The target was a histidine kinase from an Alphaproteobacteria bacterium, possibly a single domain of it.

Target: MTKFLLSADNPKGWKLEDLLLQLQNDIVTKMARISADQRPEARIVFQNNIDIISMISECHRKAVESQKILESLGPSPGSTGAPRIGTDD

Starting nanobody, numbered sequentially: QVQLQESGGGLVQAGSSLRLACAATGSIFRVLQNGWYRQAPGKQRGMVAIIQSSDEIDYADSVKGRFTISRDNAKNTVYLQMNSLKPEDTATYYCHALVLYEVGKKYMAGLYWGQGTQVTVSS

The two are predicted to dock like this:
């Protein structure tokens, strides 16, 4: 089982917007250990993680926007569920 | 931007209590994490207490049971209640906040530190 996202073929998968928030929270939790580390290498890693958190926030905003749009459109042709990103959610 | 201001430090005797406060001002979209760190002379800055946006809390072993972190979201203020203070707790205490703020159409993460407040515990 290599799929992560919720779909007709993976009904126990994650909603994209929820997975993104969970990933961001995990990163934030781990950053406490390096927040005060003054070594130059650790500061680079810390800044990379800050940048990653920022990028995930943008991914999340887009995922929420896409879900709102899909809800306003109704089901795709041939689908039997509420609209979601994918073939049948 | 965001500014953090600590208060409540001072000189006290062992066994005493102090309450530190950290007030945040500025434009904040969402707070991801607050915390308290401390640094004694000749040592690295180390974690004391962290509170996540989920209210999950973590303490350094050396302060567990004696210190309590809390947050008042209405005042944008984080507290550290320090009981049963020991000379080993002598340090400059820094608060920090990891936040999301909005710049144009993007959300950006940033980490902010206060200027520090001195806590000195005499035997």

All structures and binding changes here were computed, not observed experimentally.

Round 1 put tyrosine in place of the binder's Leu32 and glycine in place of Lys106. In silico, affinity fell. Leu32 in CDR1 had rested against target Val28, and Lys106 in CDR3 against target Glu58. The variant could not be placed reliably, so its new contacts were unknown.

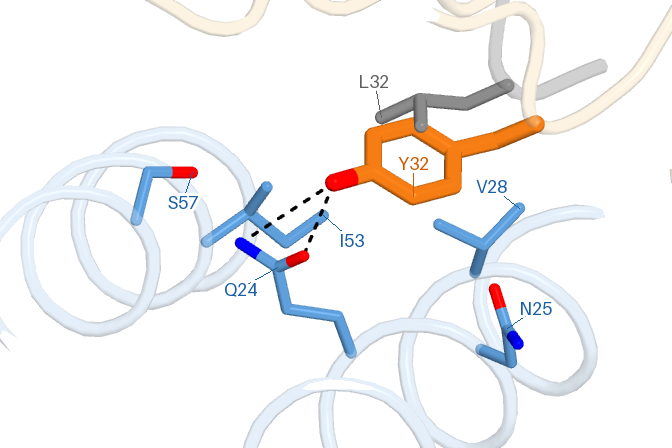
Tyrosine in place of Leu32 near target Val28, with old side chains gray, new ones orange and target residues blue. Here and below, any dashes link polar atoms that lie close in one sampled model; a bond that most other predictions lack is treated as absent in the text.

Round 2 introduced isoleucine in place of the binder's Gln33 and tryptophan in place of Ala109, which lowered predicted binding. Gln33 had hydrogen-bonded to the backbone of target Val28, something an isoleucine side chain cannot do. Ala109 had nestled against target Ile53, its backbone bonded to target Ser54. No dependable complex emerged.

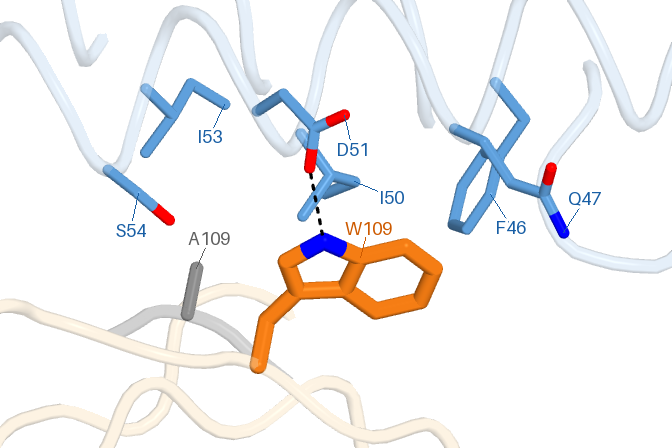
Tryptophan in place of Ala109, with target Ile50, Ile53 and Ser54.

The round 3 variant, with isoleucine in place of the binder's Leu98 and leucine in place of Tyr107, showed improved binding in the model and became the running best. Position 98 shifted from target Val28 to Met31, another hydrophobic partner. Tyr107 had only grazed target Ser54, Ser57, Glu58 and Arg61, whereas the smaller leucine settled against Ser57. The binder's framework Trp113 also reached target Ala36. A closer fit at either mutated CDR3 site may have helped.

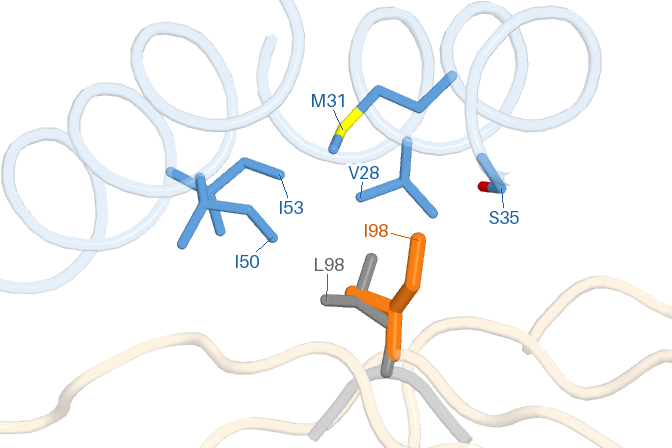
Isoleucine in place of Leu98, with target Val28 and Met31.

For round 4, with serine in place of the binder's Ala109, alanine in place of Gly110 and isoleucine in place of Leu111, predicted affinity declined sharply from the running best. This stretch had lain along target Ile53, Ile50 and Phe46, a nonpolar surface that might suit a hydroxyl poorly. The new arrangement was too uncertain to interpret.

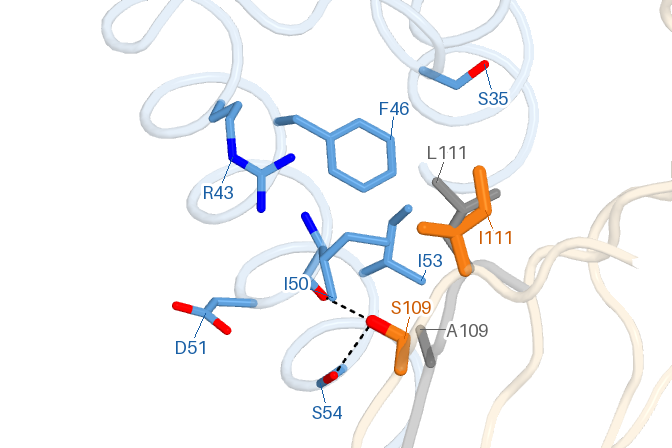
Serine in place of Ala109 and isoleucine in place of Leu111, with target Phe46, Ile50 and Ile53.

Round 5 tried threonine in place of the binder's Ser53, tyrosine in place of Lys105 and leucine in place of Ala109. The bottom line was much poorer predicted binding. Ser53 had brushed target Asn25, and the Lys105 backbone had bonded to target Arg61. Leucine may have crowded Ala109's spot against target Ile53, though no trustworthy structure showed this.

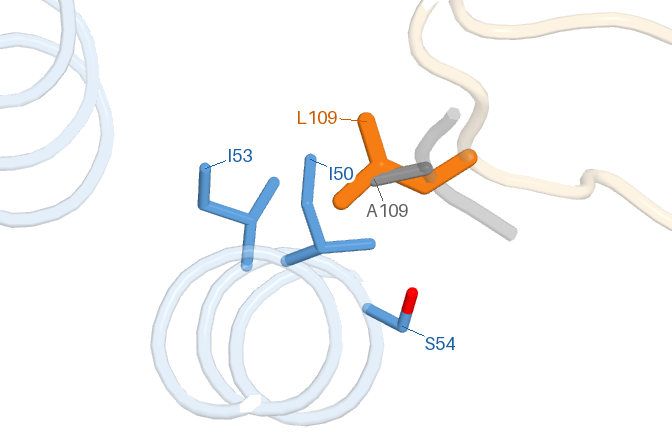
Leucine in place of Ala109, overlaid on the earlier pose beside target Ile53 and Ser54.

Round 6 put threonine in place of the binder's Gln33, glycine in place of Ile50 and aspartate in place of Lys106. In silico, affinity dropped steeply, and the binding mode was unresolved. Threonine might not reach the target Val28 backbone, glycine removed the side chain covering target Ala32, and aspartate brought negative charge near target Glu58.

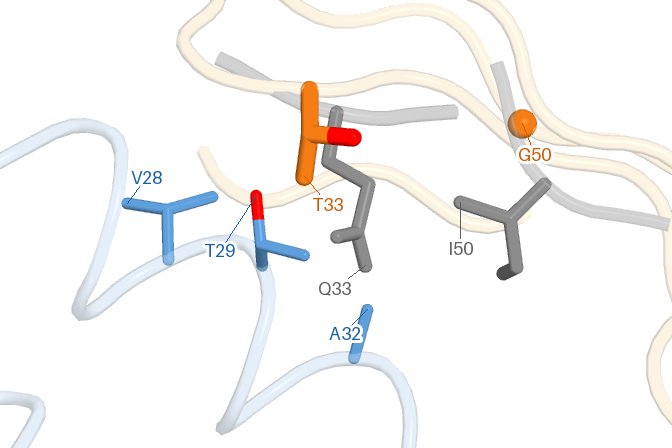
Threonine in place of Gln33 and glycine in place of Ile50, with target Val28 and Ala32.

Round 7 introduced tryptophan in place of the binder's Gln52, isoleucine in place of Ser53 and glutamate in place of Gly110, which greatly lowered predicted binding. Gln52 had leaned on target Thr29, while Ser53 and Gly110 had skimmed target Asn25 and Ile50. Every replacement added bulk, a possible problem that the uncertain model could not confirm.

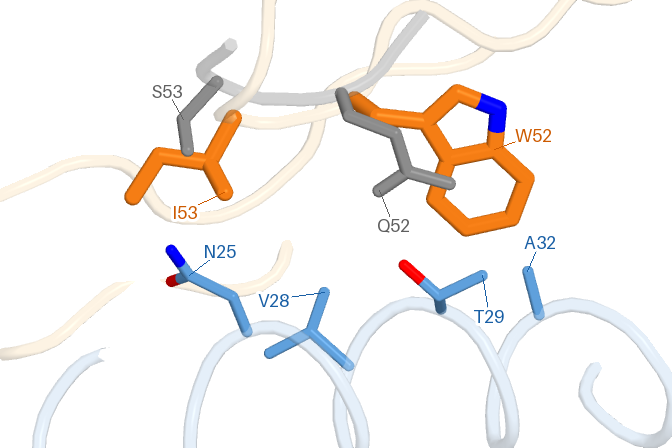
Tryptophan in place of Gln52 and isoleucine in place of Ser53, with target Asn25 and Thr29.

The round 8 variant, with valine in place of the binder's Leu32, isoleucine in place of Leu107 and glutamate in place of Met108, showed much weaker computed binding. The original residues had touched target Val28, Ser57 and Ser54, respectively. Valine and isoleucine branch nearer the backbone than leucine and may have fitted differently, but no reliable placement was found.

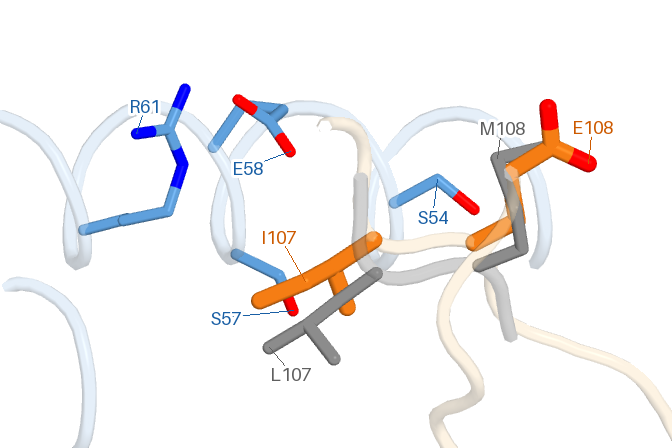
Isoleucine in place of Leu107 and glutamate in place of Met108, with target Ser54 and Ser57.

For round 9, with tryptophan in place of the binder's Leu32, isoleucine in place of Leu107 and glycine in place of Ala109, predicted affinity fell far below the running best. Tryptophan added a large ring by target Val28, and glycine removed the methyl group against target Ile53. The complex was too ill-defined to separate these effects.

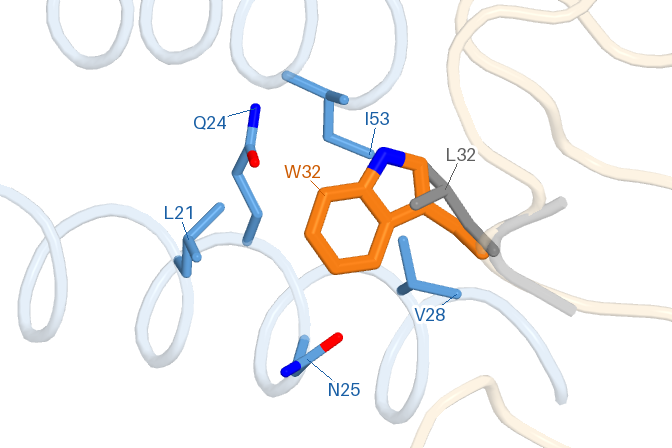
Tryptophan in place of Leu32, with target Gln24 and Val28.

Round 10 tried glutamine in place of the binder's Leu32, asparagine in place of Ser53 and alanine in place of Ile98. The net result was poorer predicted binding, with an uncertain structure. A polar amide by target Val28 and a shorter side chain by target Met31 plausibly cost hydrophobic packing.

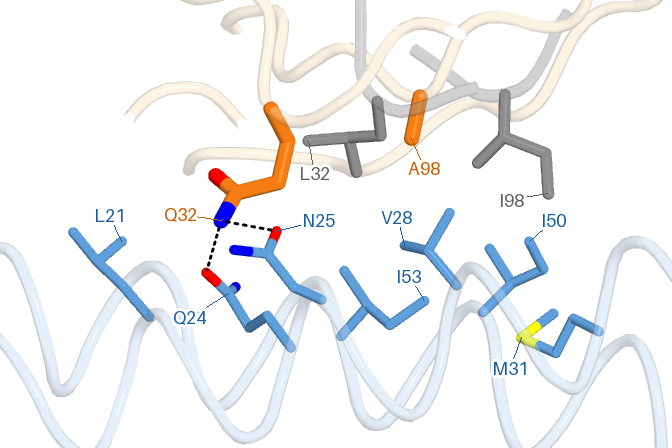
Glutamine in place of Leu32 and alanine in place of Ile98, with target Val28 and Met31.

Round 11 put tryptophan in place of the binder's Lys106, phenylalanine in place of Met108 and valine in place of Ala109. In silico, affinity fell heavily. All of these enlarged the CDR3 stretch running along target Ile53, Ser54 and Glu58. Crowding was conceivable, but the variant found no convincing position.

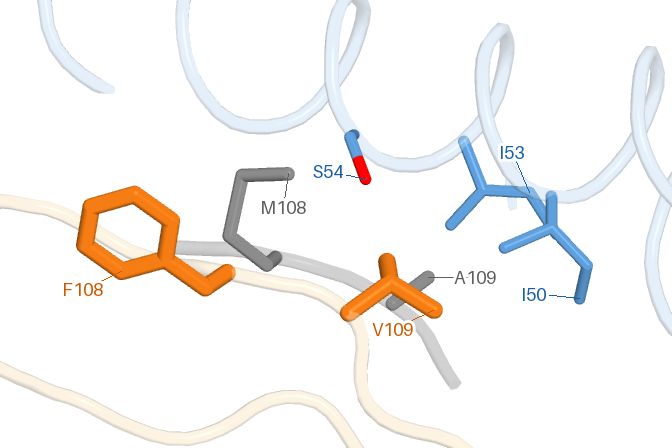
Valine in place of Ala109 and phenylalanine in place of Met108, with target Ile53 and Ser54.

Round 12 introduced isoleucine in place of the binder's Leu32 and histidine in place of Leu107, which markedly lowered predicted binding. The leucines had met target Val28 and Ser57. A change of branching or a polar ring may have upset that fit, although no dependable contacts were available to check.

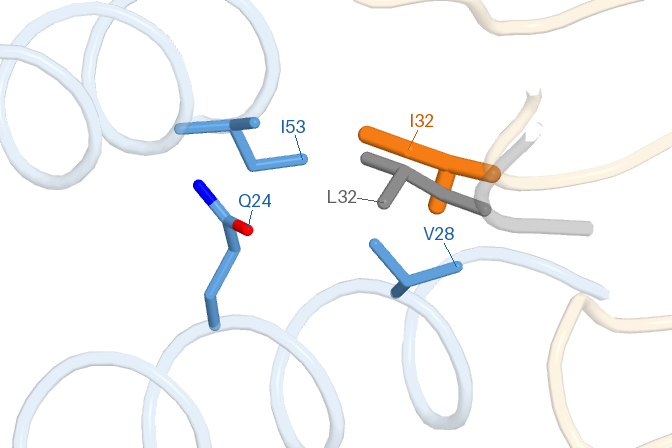
Isoleucine in place of Leu32, with target Gln24, Val28 and Ile53.

The round 13 variant, with asparagine in place of the binder's Gln33, tyrosine in place of Leu100 and asparagine in place of Gly110, showed greatly reduced binding in the model. Asparagine kept glutamine's amide but perhaps fell short of the target Val28 backbone. Leu100 and Gly110 had made only glancing contacts, and the new geometry remained unclear.

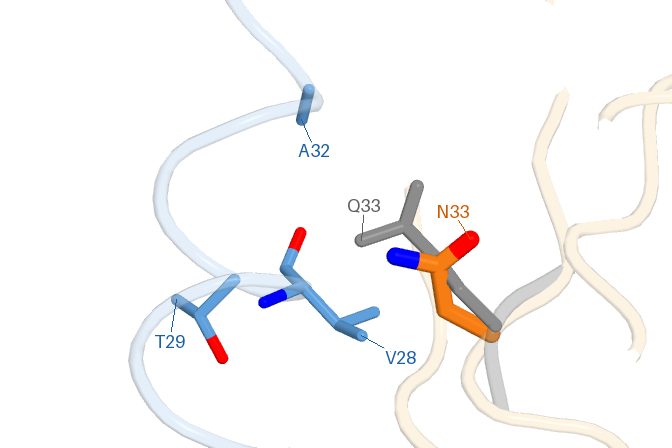
Asparagine in place of Gln33, overlaid on the earlier pose beside target Val28.

For round 14, with tryptophan in place of both the binder's Lys106 and Ala109, predicted affinity declined steeply, without a credible complex. Lys106 had only skirted target Glu58 and Arg61. Variants changing Ala109 had lost whether it grew or shrank, suggesting a snug fit against target Ile53, though it was never mutated alone.

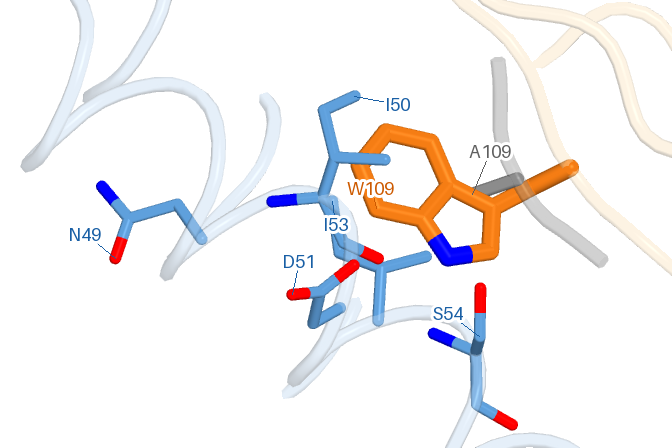
Tryptophan in place of Ala109, overlaid on the earlier pose beside target Ile50 and Ile53.

Round 15 tried glycine in place of the binder's Asp55, glycine in place of Lys105 and aspartate in place of Leu111. The bottom line was much better predicted binding, and all were carried forward. Position 55 had no lasting target contact before or after, position 105 lost its backbone bond to target Arg61, and Asp111 lay against target Phe46 as leucine had. These contacts did not explain the gain. The binder's unchanged Asp58, however, formed a salt bridge with target Arg33, perhaps because the loops had resettled.

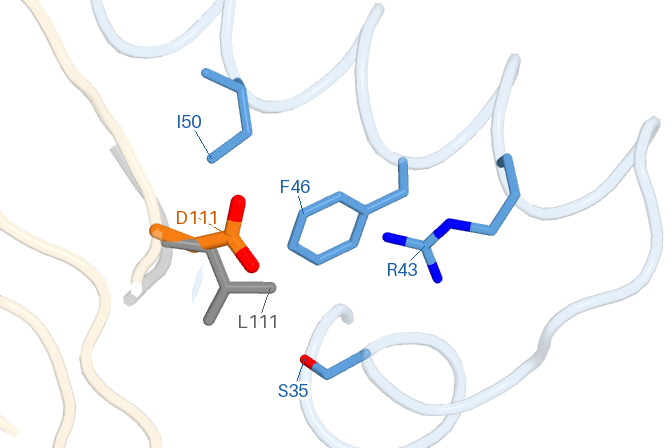
Aspartate in place of Leu111, with target Arg43 and Phe46.

Round 16 put isoleucine in place of the binder's Leu32, leucine in place of Gln33 and glycine in place of Leu107. In silico, affinity fell sharply. Both CDR1 residues still touched target Val28, but the hydrogen bond to its backbone disappeared. Gly107 traded packing on target Ser57 for a backbone bond to target Glu58. The binder's Met108 and Trp113 lost target Ser54 and Ala36, respectively. New contacts from its Tyr37 to target Ser35 and its Ala109 to target Ser54 apparently did not compensate.

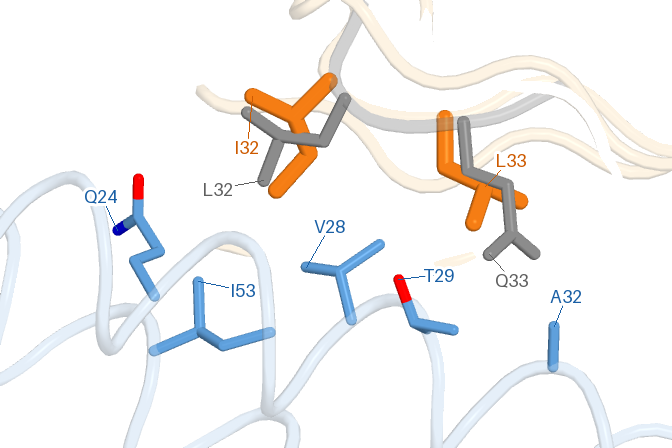
Leucine in place of Gln33 and isoleucine in place of Leu32, with target Val28.

Round 17 introduced threonine in place of the binder's Gln52, leucine in place of Ser54 and threonine in place of Glu56, which raised predicted binding and gave a new running best. Position 52 moved from target Thr29 to Asn25, and both threonines hydrogen-bonded to that asparagine, a natural partner for hydroxyls. Leu54 covered target Leu21, Gln22 and Asn25. Neither position 54 nor 56 had held a steady contact before, so the wider CDR2 footprint probably helped. The binder's Leu32 and Lys106 also gained packing on target Gln24 and Glu58. As in round 16, its Tyr37 bonded to target Ser35 and its Met108 left target Ser54, so those shifts alone did not decide the outcome.

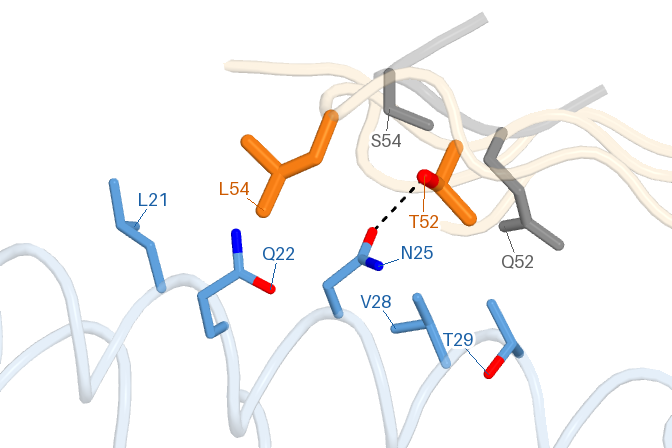
Threonine in place of Gln52 and leucine in place of Ser54, with target Leu21, Gln22 and Asn25.

The overall best combined rounds 3, 15 and 17, and was predicted to bind far better than the start, with a confidently modelled interface.

Final design: QVQLQESGGGLVQAGSSLRLACAATGSIFRVLQNGWYRQAPGKQRGMVAIITSLGTIDYADSVKGRFTISRDNAKNTVYLQMNSLKPEDTATYYCHAIVLYEVGGKLMAGDYWGQGTQVTVSS

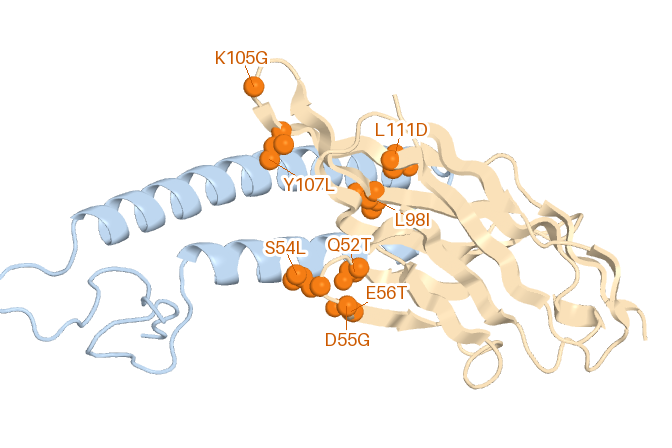
The final complex, with the target pale blue, the binder pale orange and side chains differing from the start as orange spheres.

The predictions favored aliphatic side chains along the target's helices: binder Leu32 on target Val28, Ile50 on Ala32, Leu54 on Leu21, Ile98 on Met31, Leu100 and Leu107 on Ser57, and a small Ala109 on Ile53. Polar anchors completed the fit, with binder Gln33 bonding to the target Val28 backbone, Thr52 and Thr56 to Asn25, and Tyr37 to Ser35 and the Ala32 backbone. Acidic binder residues Asp58 and Glu102 paired with target Arg33 and Arg61. The binder's Gly105 and Leu107 backbones bonded to target Arg61 and Glu58, and its Asp111 was accommodated beside target Phe46.

The predictions argued against replacing the binder's Leu32, Gln33, Ser53, Ala109 or Gly110, exchanging its Leu107, or adding aromatic bulk at the interface. Mutations always came in groups, so these preferences applied more firmly to combinations than to any single residue.